# A nanobody at the helical face of a tRNA-modifying enzyme

A glutamate projected from a helix of the target, the tRNA-uridine aminocarboxypropyltransferase of Simiduia, and accepted hydrogen bonds from the CDR2 loop of the starting nanobody. All structures and binding effects described here came from computation, not experiment.

Target sequence: MRALCPHCRLSATACLCASAVPLRAATELLVLQHPDEVRHPKNTLRLARLCLPEIQVRVGESPQDFADLPQWIGSRRALLCYPDDTSATLEQVAPPELLIFIDATWRKAYKILQLNPWLQALPRCHFDAAPEGDYRLRKTSRAGGLSTLEAIAYGLNCVESADYSALNQLQALWVERMQGFMPEDVRQRYEP

Starting nanobody: QVQLVESGGGLVQAGGSLRLSCAASRRIFFNYYYAWFRQAPGKEREFVAKINFSGSDTTYGDSVKGRFTISRDNAEYLVYLQMDSLKPEDTAVYYCAARRIFGGYDDGGGRWYWGQGTQVTVSS

Predicted starting complex, target first:
């Protein structure tokens, strides 16, 4: 038996590649991936790329790692999906040509932002109707905010007014195969 | 914002049946596991049923096993609770509940998010 599928990183019996629905986005996508995320077992960018292979990925943290990006972006209207006090509601702005995401933990995403002045200069966006209330990237704990796949699906849905839920379905299937059914603790305290 | 909308509650005679529905928006439907809970007046909220993404695994509270069936329609973004052989002790507000499928390394004990509830009343 092979150890892991080279594309989805699951065992042969759990492989998701046949379940990945090919998608095409009109909006270009760039993901800045922290090096610690590249081989992370719970990395969801790999899953998103099974459906959207045209996603551009740059691995790094420092300006040297991203030296080509200001020129590659050029004059395209780009938005960085990073919520803060200055970010605009994505649902209410003109659709960008390029959406940019950071695939990193909250603290590492902040460091990437602080190290890269060209990135700091980009307009920022957040999701008004994101799952779990306000946009949660800044409040990320292990139980918090959106995964990178969820953020991509939500962002494309907002910008294109199109259904990208095939991404979310693939993630759900992945979790089911990696973790089995939901944990057995069904008597947790409940707050109505 | 997680918005869950229950429907299908009402008044029914003992021995009768009802089917409850839970709707979530297509944008969030696949990010959550779904379950039904109920709360009778003066009692704590009680687990009724839960279902996984594929519908292949279901779990029921002891008081409803064999009488209630949870199901889902992933194409229509709906979760159902079929309640058969209803008894007066099934009278309660029934809540659809959702919990994140994915929350990182330690997501085994996440919190439930609740709908507004729908009243089911079973008369003898």
């Amino acid at each position: 038996m092979r150890a892991l599928c080279p594309h989805c990183r699951l065992s042969a019996t759990a492989c998701l590649c046949a379940s990945a629905v090919p998608l095409r986005a009109a909006t270009e996508l760039l993901v800045l991936q922290h090096p610690d995320e590249v081989r992370h077992p719970k990395n969801t960018l790999r899953l998103a790329r099974l459906c959207l292979p045209e996603i551009q990925v740059r691995v790094g943290e420092s300006p040297q790692d991203f030296a080509d990006l200001p020129q590659w972006i050029g004059s395209r209207r780009a938005l960085l999906c990073y919520p803060d006090d200055t970010s605009a509601t994505l649902e209410q702005v003109a659709p960008p040509e390029l959406l940019i995401f950071i695939d990193a933990t909250w603290r590492k995403a902040y460091k990437i932002l602080q190290l890269n002045p060209w990135l700091q200069a980009l307009p920022r966006c957040h999701f008004d109707a994101a799952p779990e209330g306000d946009y949660r990237l800044r409040k990320t704990s292990r139980a918090g905010g959106l995964s990178t796949l969820e953020a991509i699906a939500y962002g494309l849905n907002c910008v294109e007014s199109a259904d990208y839920s095939a991404l979310n379905q693939l993630q759900a299937l992945w979790v089911e195969r990696m973790q089995g059914f939901m944990p057995e603790d069904v008597r947790q305290r409940y707050e109505p | 914002q997680v918005q869950l909308v229950e429907s299908g509650g009402g008044l029914v005679q003992a021995g009768g049946s009802l089917r409850l529905s839970c709707a979530a928006s297509r944008r969030i439907f696949f990010n959550y596991y779904y379950a039904w809970f109920r709360q009778a007046p003066g009692k704590e909220r009680e687990f009724v049923a839960k279902i996984n993404f594929s519908g292949s695994d279901t779990t029921y509270g002891d008081s409803v096993k064999g009488r209630f069936t949870i199901s889902r329609d992933n194409a229509e973004y709906l979760v159902y609770l079929q309640m058969d052989s209803l008894k007066p002790e099934d009278t309660a507000v029934y809540y659809c509940a959702a919990r994140r499928i994915f929350g990182g390394y330690d997501d085994g004990g996440g919190r439930w998010y609740w709908g507004q509830g729908t009243q089911v009343t079973v008369s003898s």

Residues are numbered sequentially along each chain, not by an antibody scheme. The glutamate was the target's Glu176; a second one, Glu150, formed a salt bridge with the nanobody's Arg100. Each mutant was made from, and compared with, the working design, the best-scoring sequence up to that point.

## The CDR1 edge

R27Y was favored by the calculation and became the working design. In CDR1, Arg27 had hydrogen-bonded to the target's Tyr154 and lain against both it and Asn157. Tyr27 kept only the Asn157 contact, the pose shifted, and the nanobody's Asn52 lost its hydrogen bond to Glu176. These losses do not explain the gain, though a rigid ring may suit this edge better than a flexible cation.

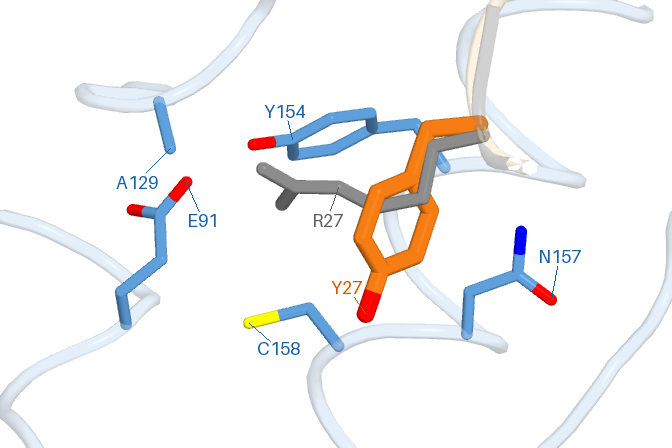
R27Y near the target's Tyr154 and Asn157, with the old side chain gray, the new one orange and target residues blue. Only one of the repeated predictions is pictured each time, with dashes for its possible hydrogen bonds; the text counts only contacts that most of the models share.

The double mutant Y27W/I28R scored below the working design. Trp27 reached the target's Pro131 as well as Asn157, but Arg28 found no lasting partner where Ile28 had rested on Pro131. The nanobody moved, giving up contacts with the target's Met182, Val175 and Tyr190. Either mutation could have been responsible.

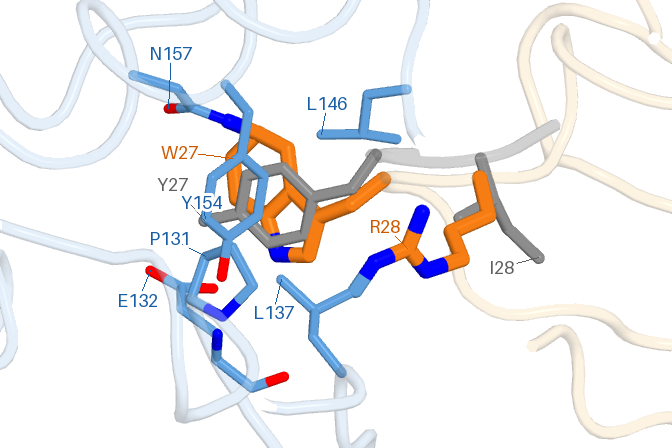
Y27W and I28R near the target's Pro131, Glu132 and Asn157.

## CDR2 and the Glu176 helix

I28T with F53Y scored above the working design, and both were carried forward. Position 28 moved from the target's Pro131 to Glu132, a plausible neighbor for a small polar side chain. In CDR2, Tyr53 kept the phenylalanine's packing against the target's Gln169, Ala172 and Leu173, adding a hydrogen bond to Gln169 and another from its backbone to Glu176. The new bonds offered a likely explanation, but neither mutation was tested alone.

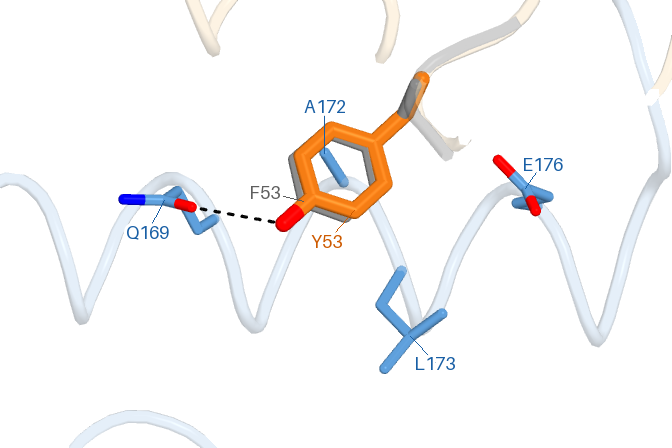
F53Y with the target's Gln169, Ala172, Leu173 and Glu176.

Y53L was strongly disfavored by the calculation. Leucine kept the Ala172 contact and the backbone bond but no longer reached Gln169 or Leu173, and the nanobody's Ser54 lost both of its hydrogen bonds to Glu176. The tyrosine ring apparently spanned this stretch of helix and helped position its neighbor.

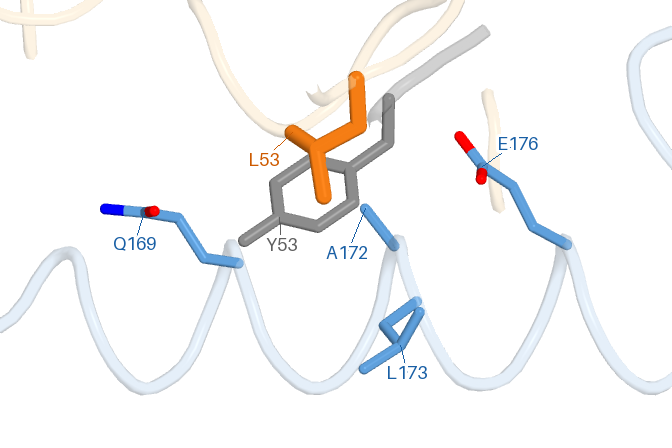
Y53L with the target's Gln169, Ala172, Leu173 and Glu176.

## Aromatic contacts and the outer CDR3

Y33A scored far below the working design. Tyr33, in CDR1, had lain against the target's Phe181 and Met182, and with alanine the complex could not be modelled with confidence. A methyl group probably could not replace the ring, whether against that hydrophobic pair or in supporting the nanobody's own loops.

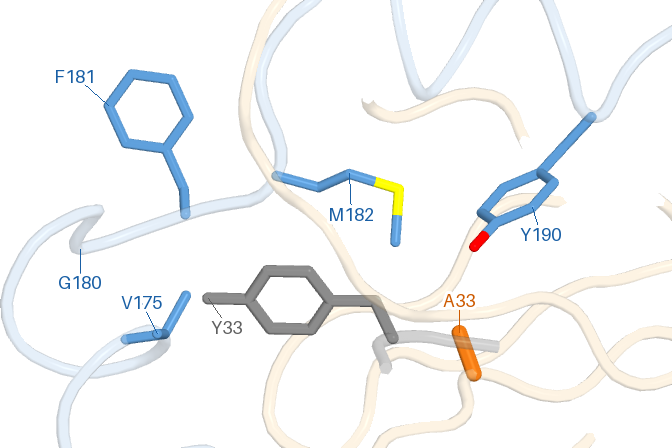
Y33A near the target's Phe181 and Met182.

Y53R combined with G108T was also strongly disfavored, and no reliable pose emerged. Gly108, in CDR3, had made no persistent target contact, whereas Tyr53 had both packed and hydrogen-bonded. Loss of the ring would fit the leucine result, although threonine could also have distorted CDR3.

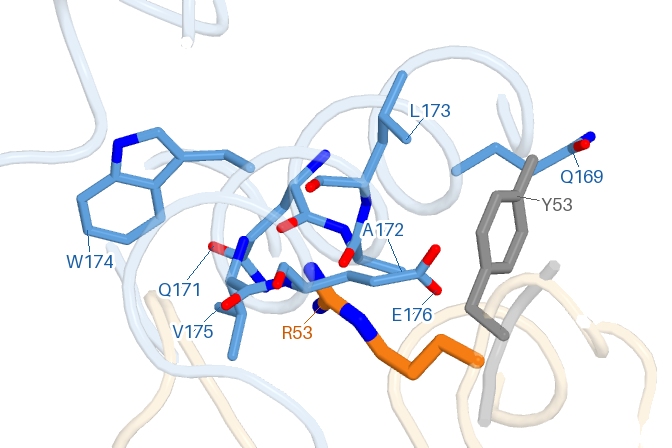
Y53R laid onto the earlier design's pose, beside the target's Gln169, Ala172, Leu173 and Glu176.

D107G with G109D scored about level with the working design and was not kept. The pair moved a negative charge two places along CDR3, and neither position held the target before or after. The pose shifted and the nanobody's Phe102 left the target's Lys42, at no evident cost.

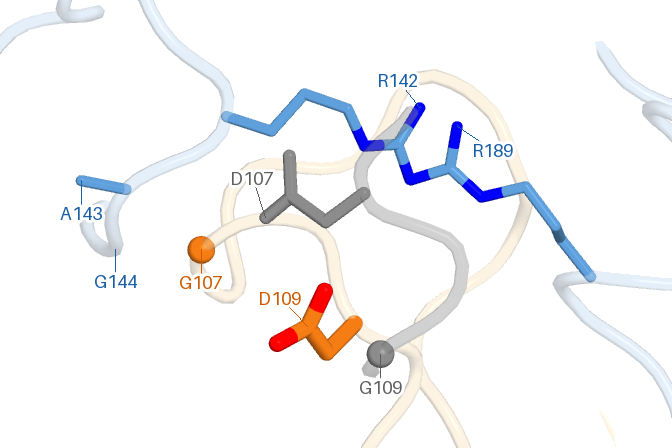
D107G and G109D near the target's Arg142, Ala143, Gly144 and Arg189, with the old binder laid onto the new pose.

## CDR1 and the surface around Ser165

The calculation strongly disfavored F30M with D107Y. The nanobody's Phe30 had covered the target's Ser165, Asn168 and Gln169, while Asp107 had lacked a regular partner. The mutant could not be placed reliably. Exchanging a flat ring for flexible methionine was a plausible cause, but the added tyrosine could not be excluded.

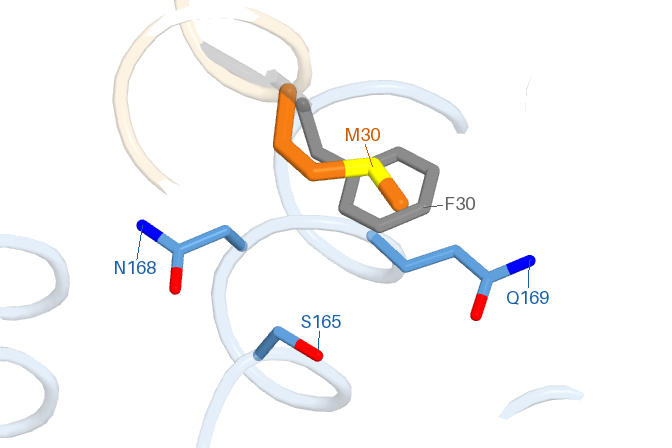
F30M with the target's Ser165, Asn168 and Gln169.

F30W was roughly neutral in the calculation, so phenylalanine stayed. Tryptophan covered the same three target residues, suggesting room for a larger ring. In the shifted pose, the nanobody's Asn52 regained its bond to Glu176, while Tyr53 and Ser54 lost hydrogen bonds to that helix.

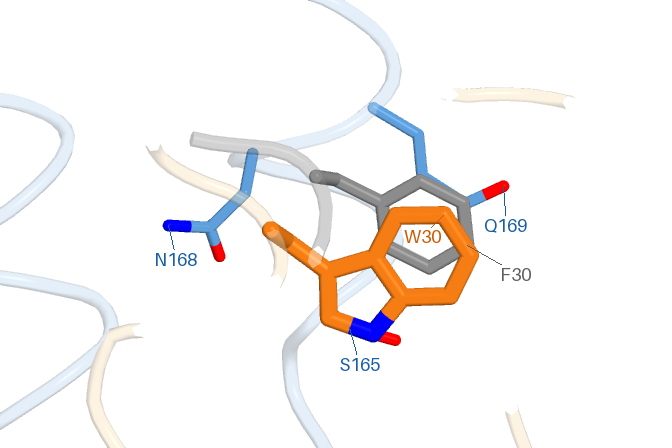
F30W with the target's Ser165, Asn168 and Gln169.

R26V scored below the working design. Arg26, in CDR1, had only grazed the target's Ala162, Asp163 and Ser165, and valine brushed the last two. The neighboring Tyr27 even gained a Pro131 contact and a hydrogen bond to Asn157. The contacts thus gave no clear reason, though arginine's attraction to Asp163 may have mattered.

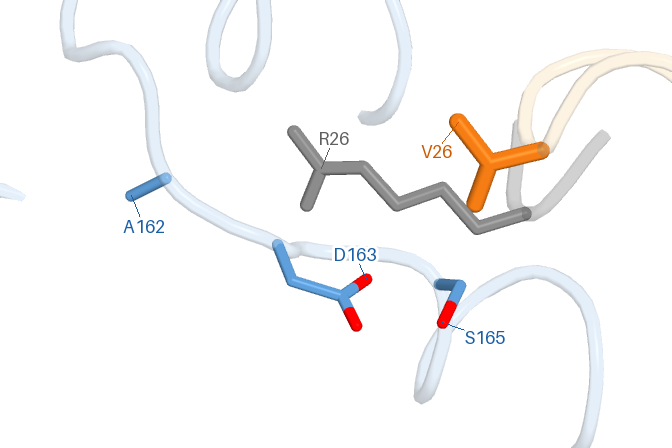
R26V near the target's Ala162, Asp163 and Ser165.

## The side chains along CDR1

Y33A paired with R111M fell far below the working design and gave no dependable model of the complex. Arg111, in CDR3, had not engaged the target consistently. Since Y33A alone had done the same, removing the ring from Phe181 and Met182 was enough to account for the result.

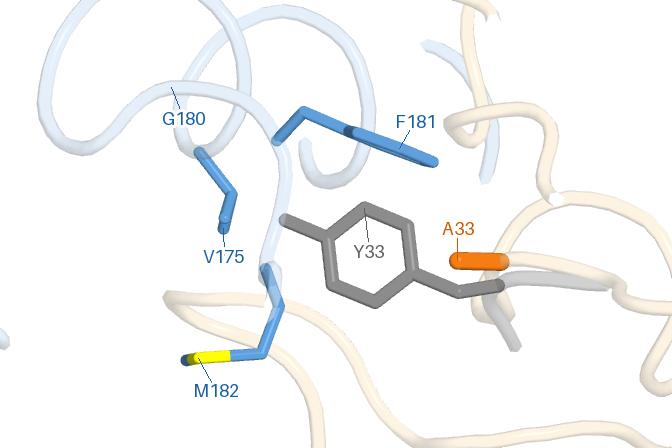
Y33A laid onto the earlier design's pose, near the target's Phe181 and Met182.

Y27H with F30Y was strongly disfavored. As the pose moved, His27 exchanged the target's Asn157 for Pro131 and Tyr154, while Tyr30 retained the phenylalanine's three partners. The contacts did not explain so large a drop or assign it to either mutation, but keeping both positions aromatic was evidently insufficient.

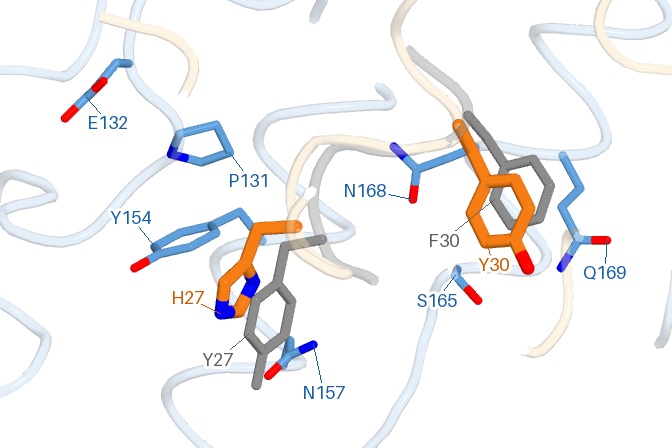
Y27H and F30Y with the target's Pro131, Tyr154, Asn157, Ser165, Asn168 and Gln169.

F30S scored far below the working design, with no trustworthy pose. Although the target's Ser165, Asn168 and Gln169 are all polar, a small polar side chain did not suit them. Together with the tolerance of tryptophan, this suggested that the patch needed broad surface coverage.

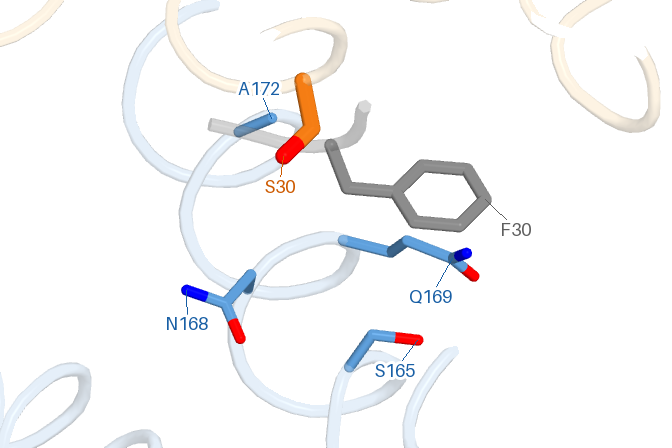
F30S with the target's Ser165, Asn168 and Gln169.

## CDR3 beside Gln171 and Val175

F102L was favored by the calculation and entered the working design. The nanobody's Phe102 had touched the target's Lys42, Thr44, Ser147, Gln171 and Trp174. In a shifted pose, leucine lay against just Gln171 and Val175, and the adjacent Ile101 also reached Gln171. The smaller hydrophobic side chain may have let CDR3 settle more comfortably on the helix.

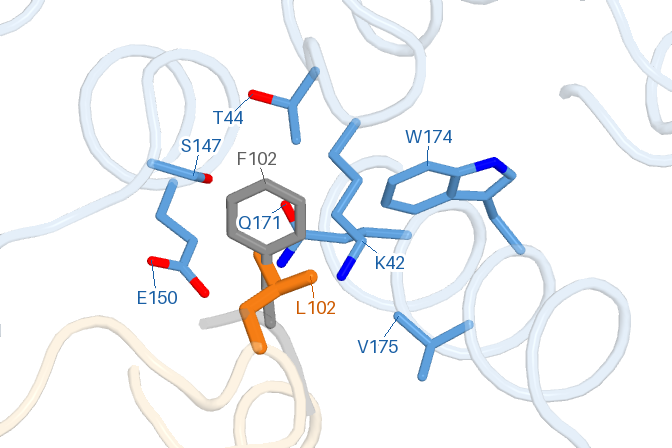
F102L among the target's Lys42, Thr44, Ser147, Gln171, Trp174 and Val175.

Y33D with D106G scored far below this new working design, and its pose was uncertain. By now the nanobody's Tyr33 only skimmed the target's Val175 and Gln179, and Asp106 was scarcely in contact with Ala143. Such faint contacts explained little. Tyr33 may have supported the nanobody's loops, consistent with the alanine mutants, though the added glycine could also have loosened CDR3.

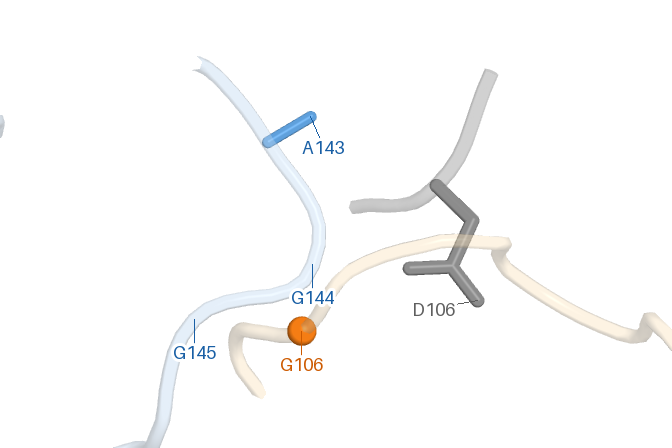
D106G laid onto the earlier design's pose, near the target's Ala143, Gly144 and Gly145.

## Around the two glutamates

S54T together with L102N was strongly disfavored. The nanobody's Ser54 had bonded to Glu176 through both backbone and side chain, whereas Thr54 held no stable contact. Asn102 made only glancing contacts in place of leucine's packing on Gln171 and Val175, and Ile101 left Gln171 as the pose shifted. A polar anchor and a nonpolar contact were lost together, so their costs could not be separated.

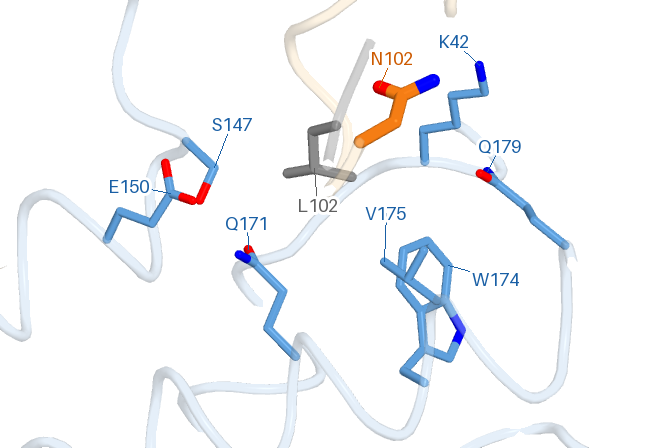
L102N near the target's Lys42, Gln171, Trp174, Val175 and Gln179.

N31D scored far below the working design. Asn31, in CDR1, had lain against the target's Glu150 and hydrogen-bonded to Asn168. Aspartate bonded to Tyr154 instead and put a negative charge close to Glu150. The pose shifted, breaking bonds from the nanobody's Tyr53 backbone to Glu176 and from Tyr77 to Asp163. With side-chain size nearly unchanged, charge repulsion was the likely cause.

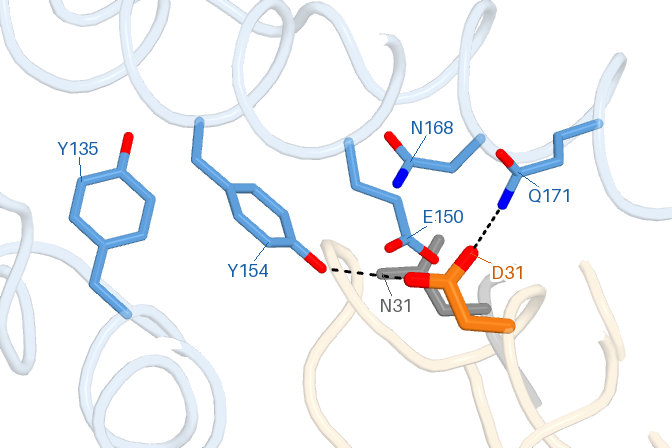
N31D with the target's Glu150, Tyr154 and Asn168.

## What the target wants from a binder

The best design carried R27Y, I28T, F53Y and F102L. It scored far above the starting nanobody, and its interface was predicted with confidence.

Final nanobody: QVQLVESGGGLVQAGGSLRLSCAASRYTFFNYYYAWFRQAPGKEREFVAKINYSGSDTTYGDSVKGRFTISRDNAEYLVYLQMDSLKPEDTAVYYCAARRILGGYDDGGGRWYWGQGTQVTVSS

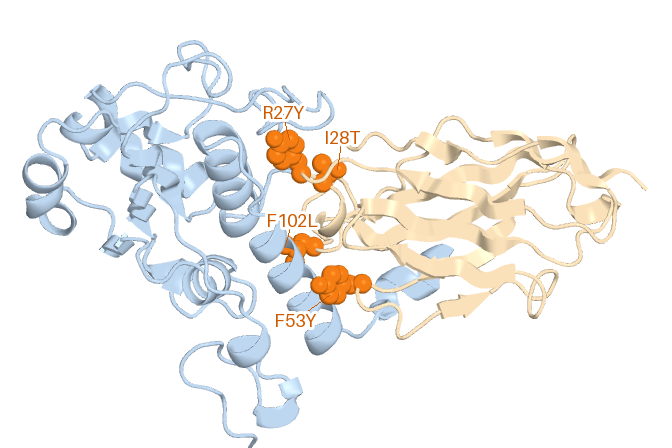
The final complex, with the target pale blue, the nanobody pale orange and side chains that differ from the start as orange spheres.

The predictions favored a binder that followed the target's helix from Ser165 to Glu176. They preferred phenylalanine or tryptophan at binder position 30, tyrosine at 53 across Gln169, Ala172 and Leu173, and leucine at 102 beside Ile101, against Gln171 and Val175. At the edge, they favored Tyr27 near Asn157 and Arg26 near Asp163; Thr28 was supported only as part of a pair.

The modelled polar anchors were the binder's Ser54 and Tyr53 backbone at Glu176, and its neutral Asn31 and positive Arg100 beside Glu150. Arg100 itself was never varied.

The calculations argued against a negative charge next to Glu150, against giving up the rings at binder positions 30 and 53, and against replacing Tyr33, even though it touched little of the target in the final model.